# Tuning a minibinder against a SufE-like protein

The target is a bacterial SufE-like protein, probably involved in iron-sulfur cluster assembly. All structures and binding changes here are computed predictions rather than experimental observations.

Target sequence: MASWEQLFRHLVQQAKSLPEYPAECRDDDHLVGGCEAKVWLWLDTSDVEAVVIRFDSESRIVRGLLALLQQRLDGCPVAEIAAFDIDAFYRAEGLDNALSPSRSNGLYQVAKTLKLRVVQHRT

Starting binder: SEEVEEIFLIALMMVKFMPDFGEAAKELKKLEKKLERMKKEPGVNKKLIERLIKALKKARKYVKKGTEKGVKKAEKILEKFEEENEEELEAN

The predicted pose of the binder on its target:
Amino acid sequence: MASWEQLFRHLVQQAKSLPEYPAECRDDDHLVGGCEAKVWLWLDTSDVEAVVIRFDSESRIVRGLLALLQQRLDGCPVAEIAAFDIDAFYRAEGLDNALSPSRSNGLYQVAKTLKLRVVQHRT
Amino acid sequence: SEEVEEIFLIALMMVKFMPDFGEAAKELKKLEKKLERMKKEPGVNKKLIERLIKALKKARKYVKKGTEKGVKKAEKILEKFEEENEEELEAN
């Protein structure tokens, strides 16, 4: 498997691939609760077969983690996102500790909030 | 392109996410050695590199304690470095 340095270098670079976040939605209504670093989440569920997901964060590290999730789930149906095993996904990436409340920047809360808001059809 | 910022972010992730604290300390030391070599290159921001080396050495001391409290302290040290050097780290 790749070394830890290679994994983390990949995350730094993946942060650059995160699609641009809509600036007008960088507000309190789009904040994800429980995150140490601020995370914004914007959704478009008008097409339930192809949800648009956008993330932003003040943290480059968190942006890297979010980019992995966005790449996997952007454009997926609501049902697929709601059922997605986010724990298994990050575990397969070697990032188990990113999910731990004591060691993460709120990634677990982002995953929970995404699933909740996508089934609520919340922007 | 800013390799110093990349090394800083990798170090921060090592402290945040690596489960084995002894391994994390070894990896941090490898990054310190890389920065020592980079400091010798012409045209580099030597002061920024030296400040990062000092921050890494301090953080590694706490990581070597092998406790969650030590790792959290190391994390704060690196985050303080980032706050104090934000503009120089982001310069391209």

The 92-residue binder lays its first helix against the target's Phe8, Val12 and Ile61. The end of that helix and the following loop reach target Trp4 and Arg103, and salt bridges flank the site.

Each mutant is built from the best design so far, called the parent. Residues belong to the binder unless identified as the target's.

## 1. Glu5Leu/Phe17His/Glu23Leu/Lys34Pro

Phe17 nestles among target Phe8, Ile61, Leu65, Asn97 and Ala98. Glu5 pairs with target Arg60, Lys34 pairs with target Glu5, and Glu23 grazes target Trp4. For this mutant, the predicted strength of binding shrinks sharply, and no reliable pose emerges. A polar ring in a greasy pocket and a proline within a helix are both plausible causes.

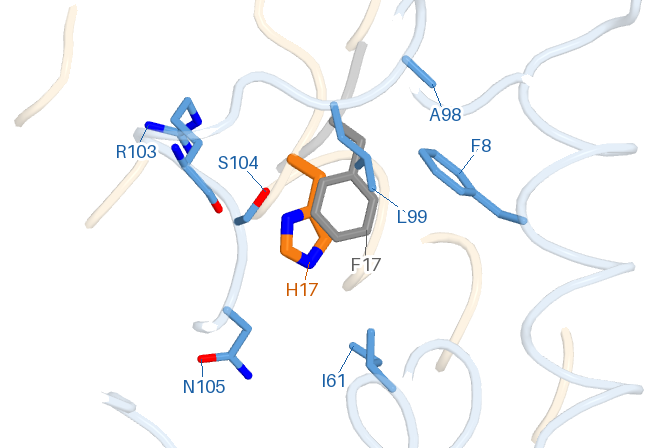
Phe17His near target Phe8, Ile61 and Ala98, with the old side chain gray, the new one orange and target residues blue. Each close-up shows one of several predicted models, with close polar atoms joined by dashes; the text counts only contacts that most of the models share.

## 2. Met14Trp/Lys16Trp/Glu23Met/Val71Thr

Met14 contacts target Glu5 and Phe8, while Lys16 meets target Ile61 and makes a backbone hydrogen bond with target Arg103. Glu23 and Val71 are peripheral. With these mutations, the binder's modelled hold loosens. Trp14 reaches target Trp4 and Trp16 adds target Leu65 and Leu99, but the pose shifts and Phe17 loses target Asn97. The bulky rings may displace the helix.

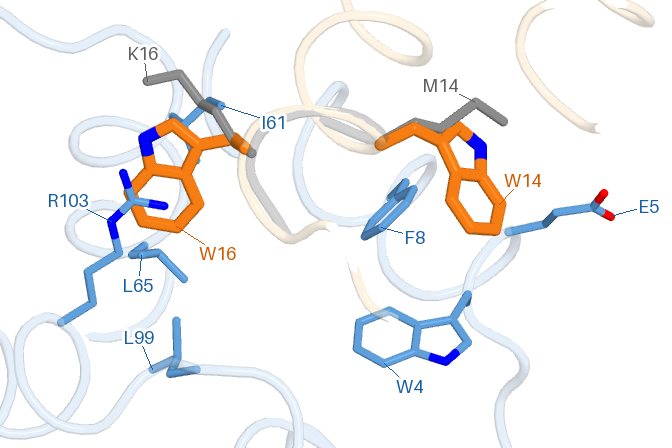
Lys16Trp and Met14Trp near target Trp4, Phe8 and Leu65, with the old binder laid onto the new pose.

## 3. Met14Phe

Here Met14, resting on target Glu5 and Phe8, changes alone. Incorporating Met14Phe is predicted to reduce affinity. The ring keeps both neighbours and adds target Trp4, but Lys34 loses its salt bridge. A flexible, unbranched side chain probably fits this space better.

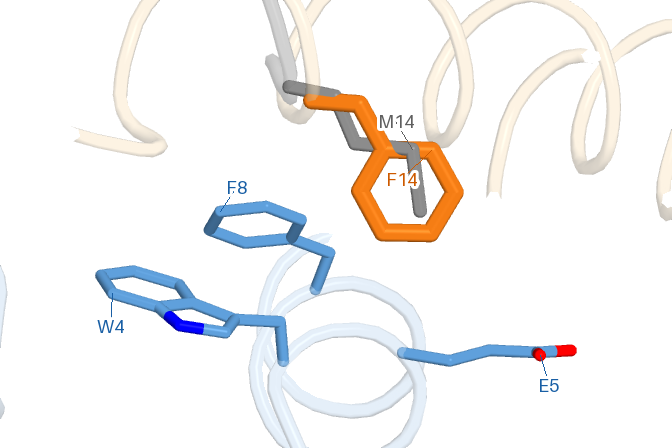
Met14Phe beside target Trp4, Glu5 and Phe8.

## 4. Lys16Gln/Pro19Ala/Phe21Glu/Val71Trp

Lys16 leans on target Ile61 and Pro19 on target Trp4, while Phe21 and Val71 brush target Arg103. The computed strength of binding falls. Gln16 leaves target Ile61, Ala19 moves to target Ser100, and Trp71 settles against target Arg103. Phe17 also loses target Asn97 and Ala98, suggesting a less well seated helix end.

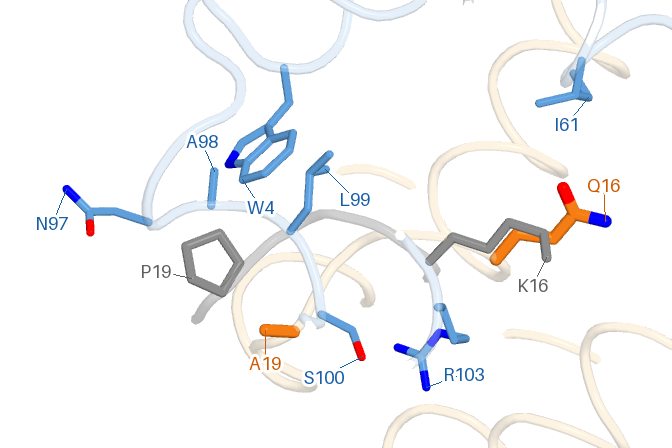
Pro19Ala and Lys16Gln near target Trp4, Ile61, Ser100 and Arg103.

## 5. Leu9Trp/Phe17Leu/Pro19Leu/Val71Asp

Leu9 covers target Val12 and Arg60, Phe17 fills its pocket, Pro19 meets target Trp4, and Val71 lies at the rim. The modelled hold becomes much looser. Trp9 adds target Ile61, but Leu17 touches only target Phe8 and Leu99, and Glu68 loses its salt bridge to target Arg103. An underfilled pocket is a likely contributor.

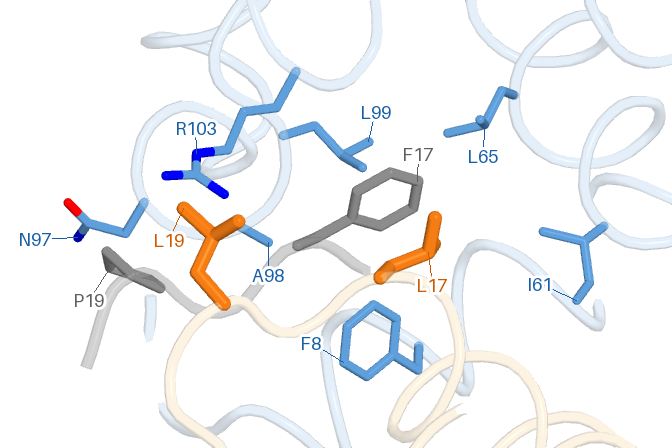
Phe17Leu and Pro19Leu near target Phe8, Leu99 and Arg103.

## 6. Ile10Trp/Leu12Val/Lys16Tyr/Lys72Gln

Ile10 sits against target Glu5, Phe8 and Arg9. Leu12 and Lys16 share target Ile61, and Lys72 skims target Ser102. These mutations are expected to cut affinity severely, and the binder's placement becomes uncertain. Tryptophan may be too large for position 10, although it is not tested alone.

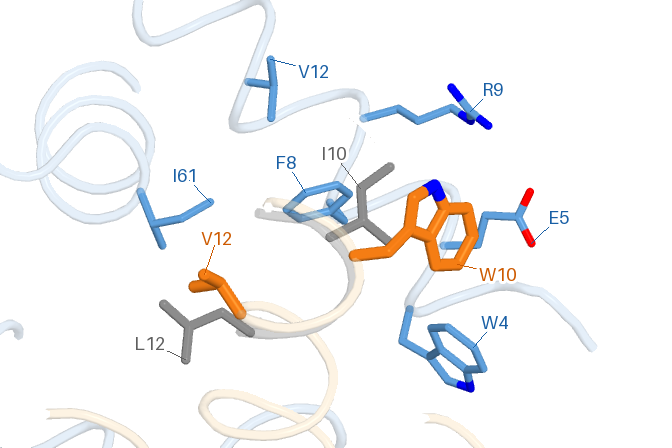
Ile10Trp and Leu12Val near target Phe8, Arg9 and Ile61.

## 7. Glu6Asp/Met14Ile/Lys16Leu/Glu68Tyr

Glu6 and Glu68 form salt bridges with target Arg9 and Arg103, respectively, while Met14 and Lys16 lie on target Phe8 and Ile61. Predicted binding strength drops steeply. Ile14 and Leu16 keep those nonpolar contacts, but the shorter Asp6 and uncharged Tyr68 form no bridges, and Lys34's disappears too. Losing these charge pairs together probably matters.

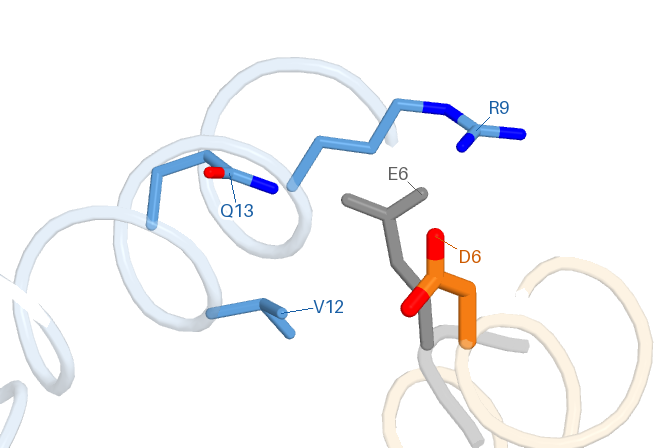
Glu6Asp near target Arg9, Val12 and Gln13.

## 8. Glu6Asp/Leu12Phe/Met13Val/Met18Leu

Glu6 pairs with target Arg9, and Leu12 touches target Ile61. Met13 reaches target Phe8, Leu11 and Ile61, and Met18 spans target Trp4 and Phe8. The computed hold slackens greatly, leaving no trustworthy pose. One possible reason is that valine cannot match methionine's reach into the centre of the site.

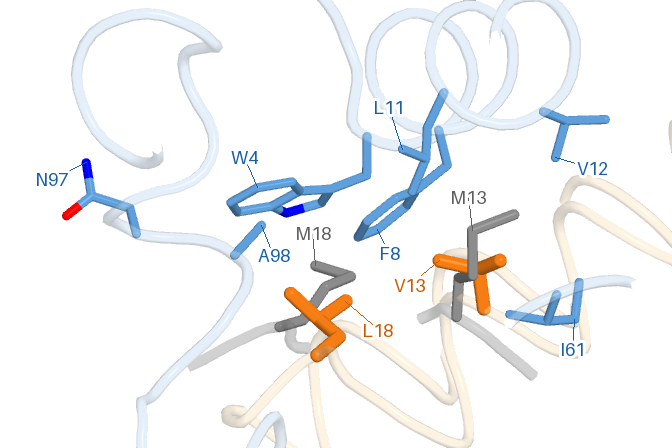
Met13Val and Met18Leu near target Trp4, Phe8, Leu11 and Ile61.

## 9. Lys34Ile

Lys34 pairs with target Glu5 but also lies near the like-charged target Arg9. Incorporating Lys34Ile is predicted to lower affinity. Ile34 makes no lasting contact with the target, and a new bridge from Glu6 to target Lys16 does not compensate. In this parent, the lysine's attraction apparently outweighs its repulsion.

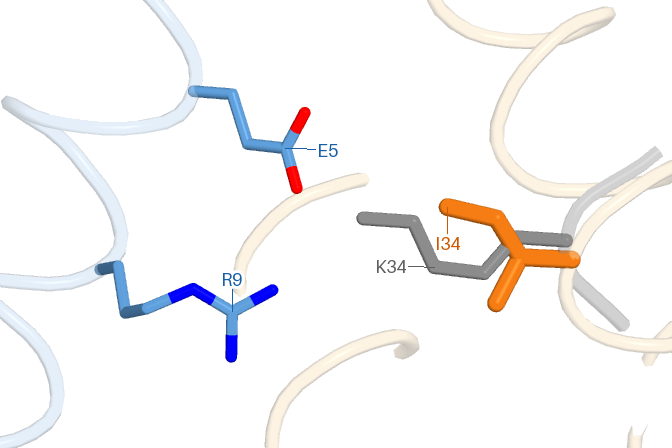
Lys34Ile near target Glu5 and Arg9.

## 10. Phe17Gln

Phe17 occupies the pocket lined by target Phe8, Ile61 and Leu65, and makes a backbone hydrogen bond with target Asn97. For the Phe17Gln mutant, predicted binding strength shrinks dramatically. Gln17 touches only target Phe8 and Leu99, and Met18 loses its hydrogen bond to target Arg103. This single mutation suggests that the pocket needs a large, mostly nonpolar ring.

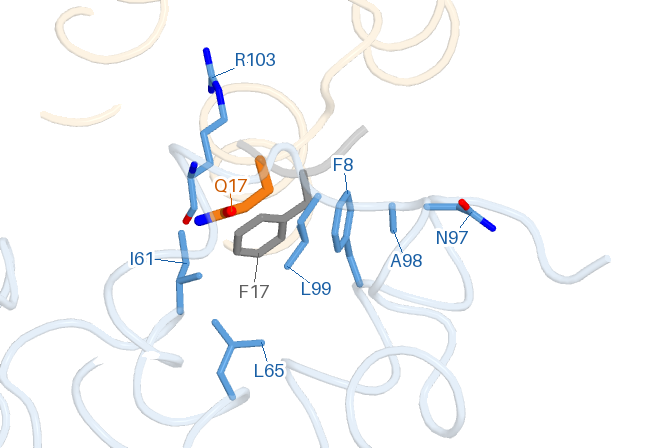
Phe17Gln near target Phe8, Ile61, Leu65 and Leu99.

## 11. Glu27Leu

Glu27 sits close to target Glu5, where the two negative charges should repel. With Glu27Leu, the modelled hold loosens considerably. Leu27 finds target Trp4, but Phe17 loses target Phe8, Lys16 loses target Ile61, and Met14 loses target Glu5. The new peripheral contact may draw the binder away from a better central fit.

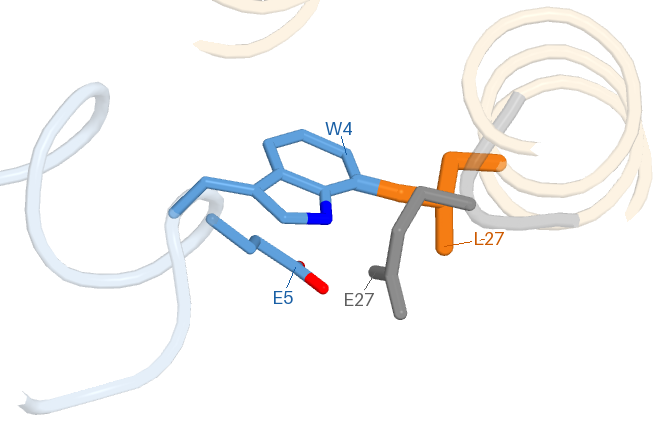
Glu27Leu beside target Trp4 and Glu5.

## 12. Glu5Arg/Glu23Gln/Glu27Tyr/Glu68Gln

Glu5 and Glu68 pair with target Arg60 and Arg103, while Glu23 and Glu27 lie near target Trp4 and Glu5. Replacing all four is expected to reduce affinity greatly, and no dependable pose results. The binder has shed considerable negative charge and gained an arginine, which probably suits this arginine-rimmed site poorly.

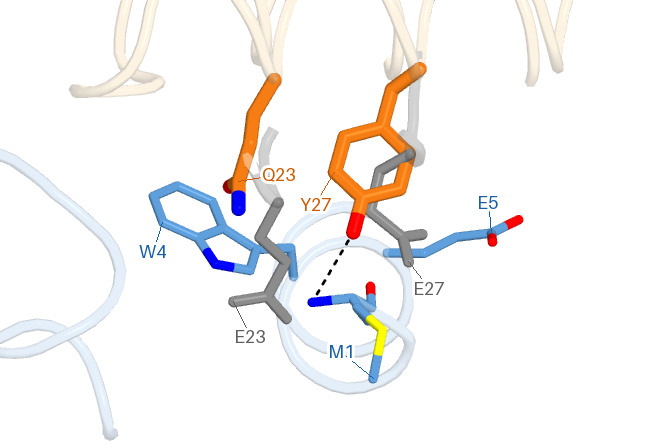
Glu27Tyr and Glu23Gln near target Met1, Trp4 and Glu5.

## 13. Ile10Thr/Leu31Ile/Val63Ile/Glu68Lys

Ile10 lies on target Phe8 and Arg9, and Glu68 pairs with target Arg103. Leu31 just reaches target Glu5, and Val63 stays clear of the interface. Computed binding strength plunges, with the pose left in doubt. Threonine offers less nonpolar surface and Lys68 could repel the arginine, so either may contribute.

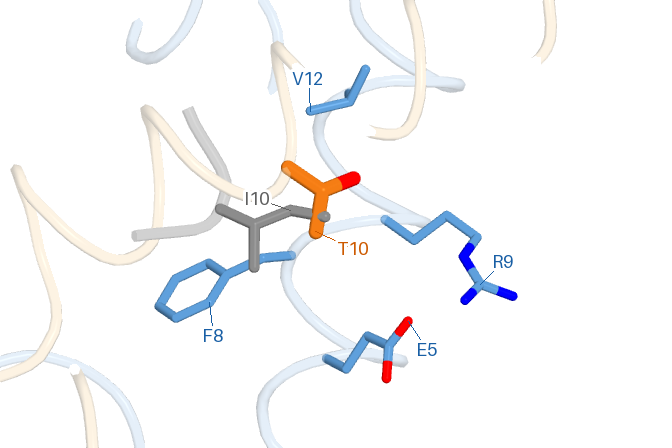
Ile10Thr near target Glu5, Phe8, Arg9 and Val12.

## 14. Glu5Leu/Phe17Tyr/Met18Leu/Glu75Thr

Glu5 pairs with target Arg60, Phe17 fills its pocket, Met18 spans target Trp4 and Phe8, and Glu75 lies near the like-charged target Glu36. With these mutations, the predicted hold tightens, and this mutant becomes the parent.

Tyr17 keeps target Ile61 and Leu65, reaches target Leu99, Arg103 and Ser104, and forms a backbone-to-backbone hydrogen bond with target Ser100. Leu5 only grazes target Arg60, and Leu18 loses target Phe8. Keeping an aromatic ring while removing the repulsion at position 75 may explain the gain, but no mutation can be credited individually.

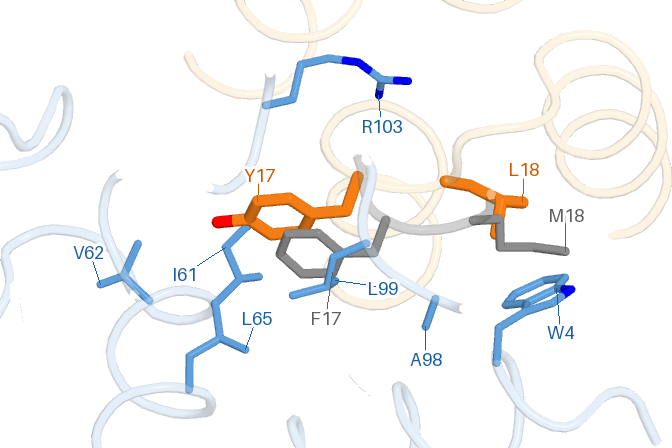
Phe17Tyr and Met18Leu near target Trp4, Ile61, Leu65 and Arg103.

## 15. Leu18Met

Leu18 touches target Trp4 and makes a backbone hydrogen bond with target Arg103. Restoring methionine is predicted to boost affinity, and this mutant is the new parent. Met18 keeps both interactions and regains target Phe8, while Tyr17 now sits among Phe17's original neighbours. The longer, unbranched side chain seems better able to span the two target rings.

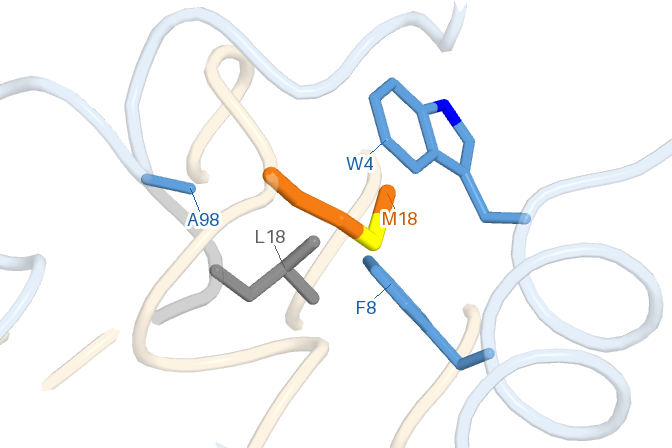
Leu18Met near target Trp4, Phe8 and Ala98.

## 16. Leu9Trp/Leu12Phe/Met18Phe/Glu23Asp

Leu9 contacts target Val12, Arg60 and Ile61, and Leu12 also meets target Ile61. Met18 spans target Trp4 and Phe8, with Glu23 at the edge. Modelled binding strength falls sharply, and no convincing pose remains. Three added aromatic side chains may overcrowd the interface.

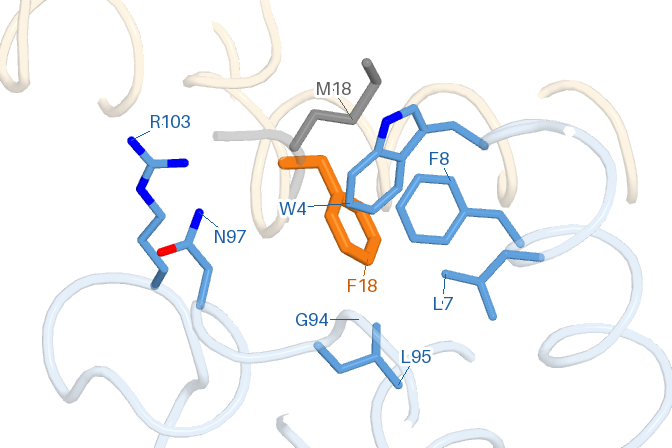
Met18Phe near target Trp4, Leu7 and Phe8, with the mutant laid onto the parent's pose.

## 17. Val71Met

Val71 makes only glancing contact with target Arg103. With Val71Met, the computed hold weakens. Met71 is just as marginal, so its own contacts do not explain the result. The effect may be indirect, since Tyr17 loses target Phe8 and its hydrogen bond to target Asn97.

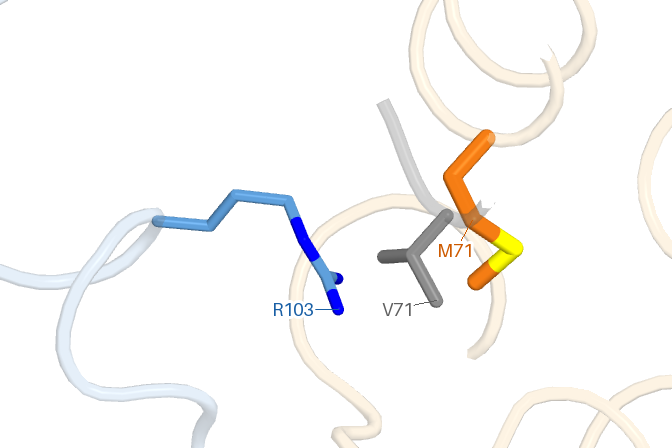
Val71Met beside target Arg103.

## 18. Leu9Tyr/Leu12Tyr/Val15Phe/Glu68Phe

Leu9 and Leu12 flank target Ile61, Val15 brushes target Arg103, and Glu68 pairs with that arginine. These mutations are expected to reduce affinity heavily, and the binder cannot be placed reliably. Crowding and removal of the charge pair are both reasonable explanations.

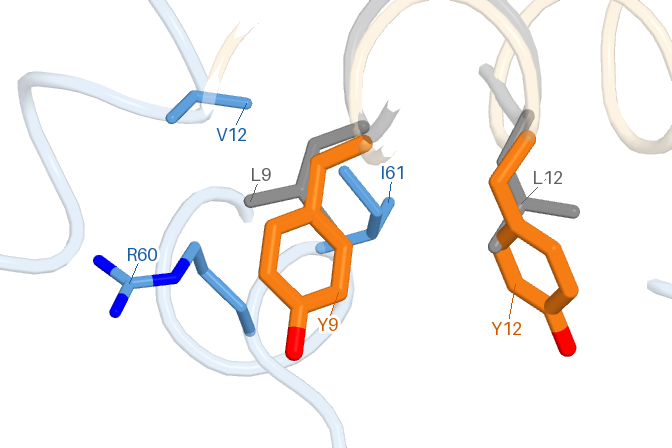
Leu9Tyr and Leu12Tyr near target Val12, Arg60 and Ile61.

## 19. Leu9Met/Ile10Thr/Lys16Glu/Tyr17Phe

Leu9 and Ile10 cover target Val12 and Phe8, respectively, and Tyr17 fills the pocket. Lys16 touches target Ile61 and hydrogen-bonds to the backbone of target Arg103. Predicted binding strength shrinks greatly, again without a credible pose. Phenylalanine fits in the starting design, so the polar Thr10 and charge-reversed Glu16 are likelier suspects.

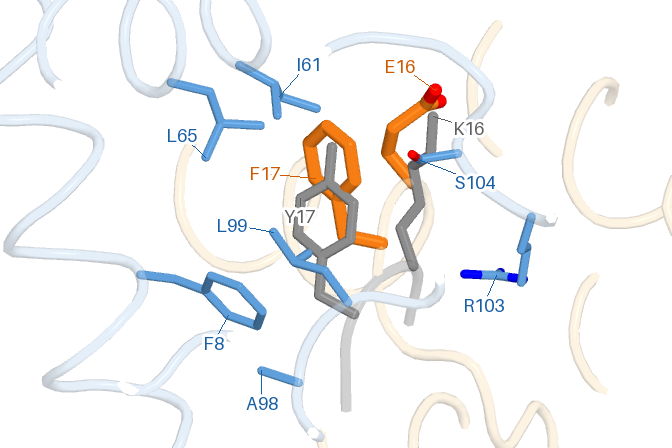
Tyr17Phe and Lys16Glu near target Phe8, Ile61 and Arg103.

## What the target asks of a binder

The best design is mutant 15, which carries Glu5Leu/Phe17Tyr/Glu75Thr relative to the start. It is predicted to bind more strongly, with a confidently modelled interface.

Final binder: SEEVLEIFLIALMMVKYMPDFGEAAKELKKLEKKLERMKKEPGVNKKLIERLIKALKKARKYVKKGTEKGVKKATKILEKFEEENEEELEAN

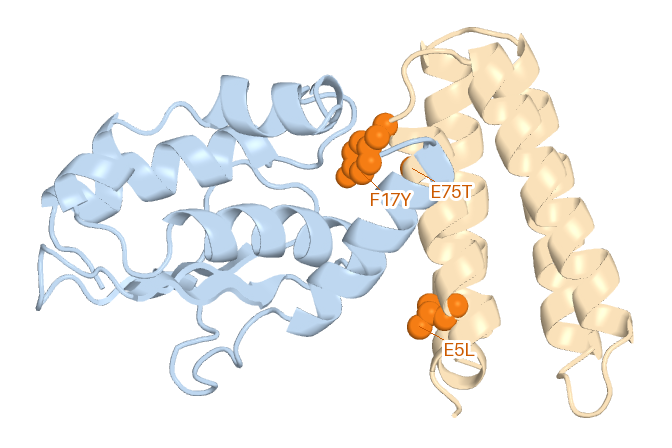
The final complex, with the target pale blue, the binder pale orange and side chains that differ from the start as orange spheres.

The predictions favor a tyrosine or phenylalanine at position 17, in the pocket formed by target Phe8, Ile61 and Leu65. They favor flexible methionines at 14 and 18, against target Phe8 and, for 18, Trp4. Leu9, Ile10, Leu12 and Met13 complete the nonpolar face, although they were only changed alongside other residues.

Around the rim, the favored design keeps Lys16 by the backbone of target Arg103, with Glu6 and Glu68 paired to target Arg9 and Arg103. Position 5 can do without its charge, and in the final model Glu82 and Glu90 pair with target Arg60.

The predictions argue against a smaller or nonaromatic residue at 17, clusters of bulky rings along the first helix, and wholesale removal of acidic residues. They also disfavor the nonpolar replacements tried for Glu27 and Lys34. An added contact or a removed repulsion is a poor trade if it unsettles the central packing.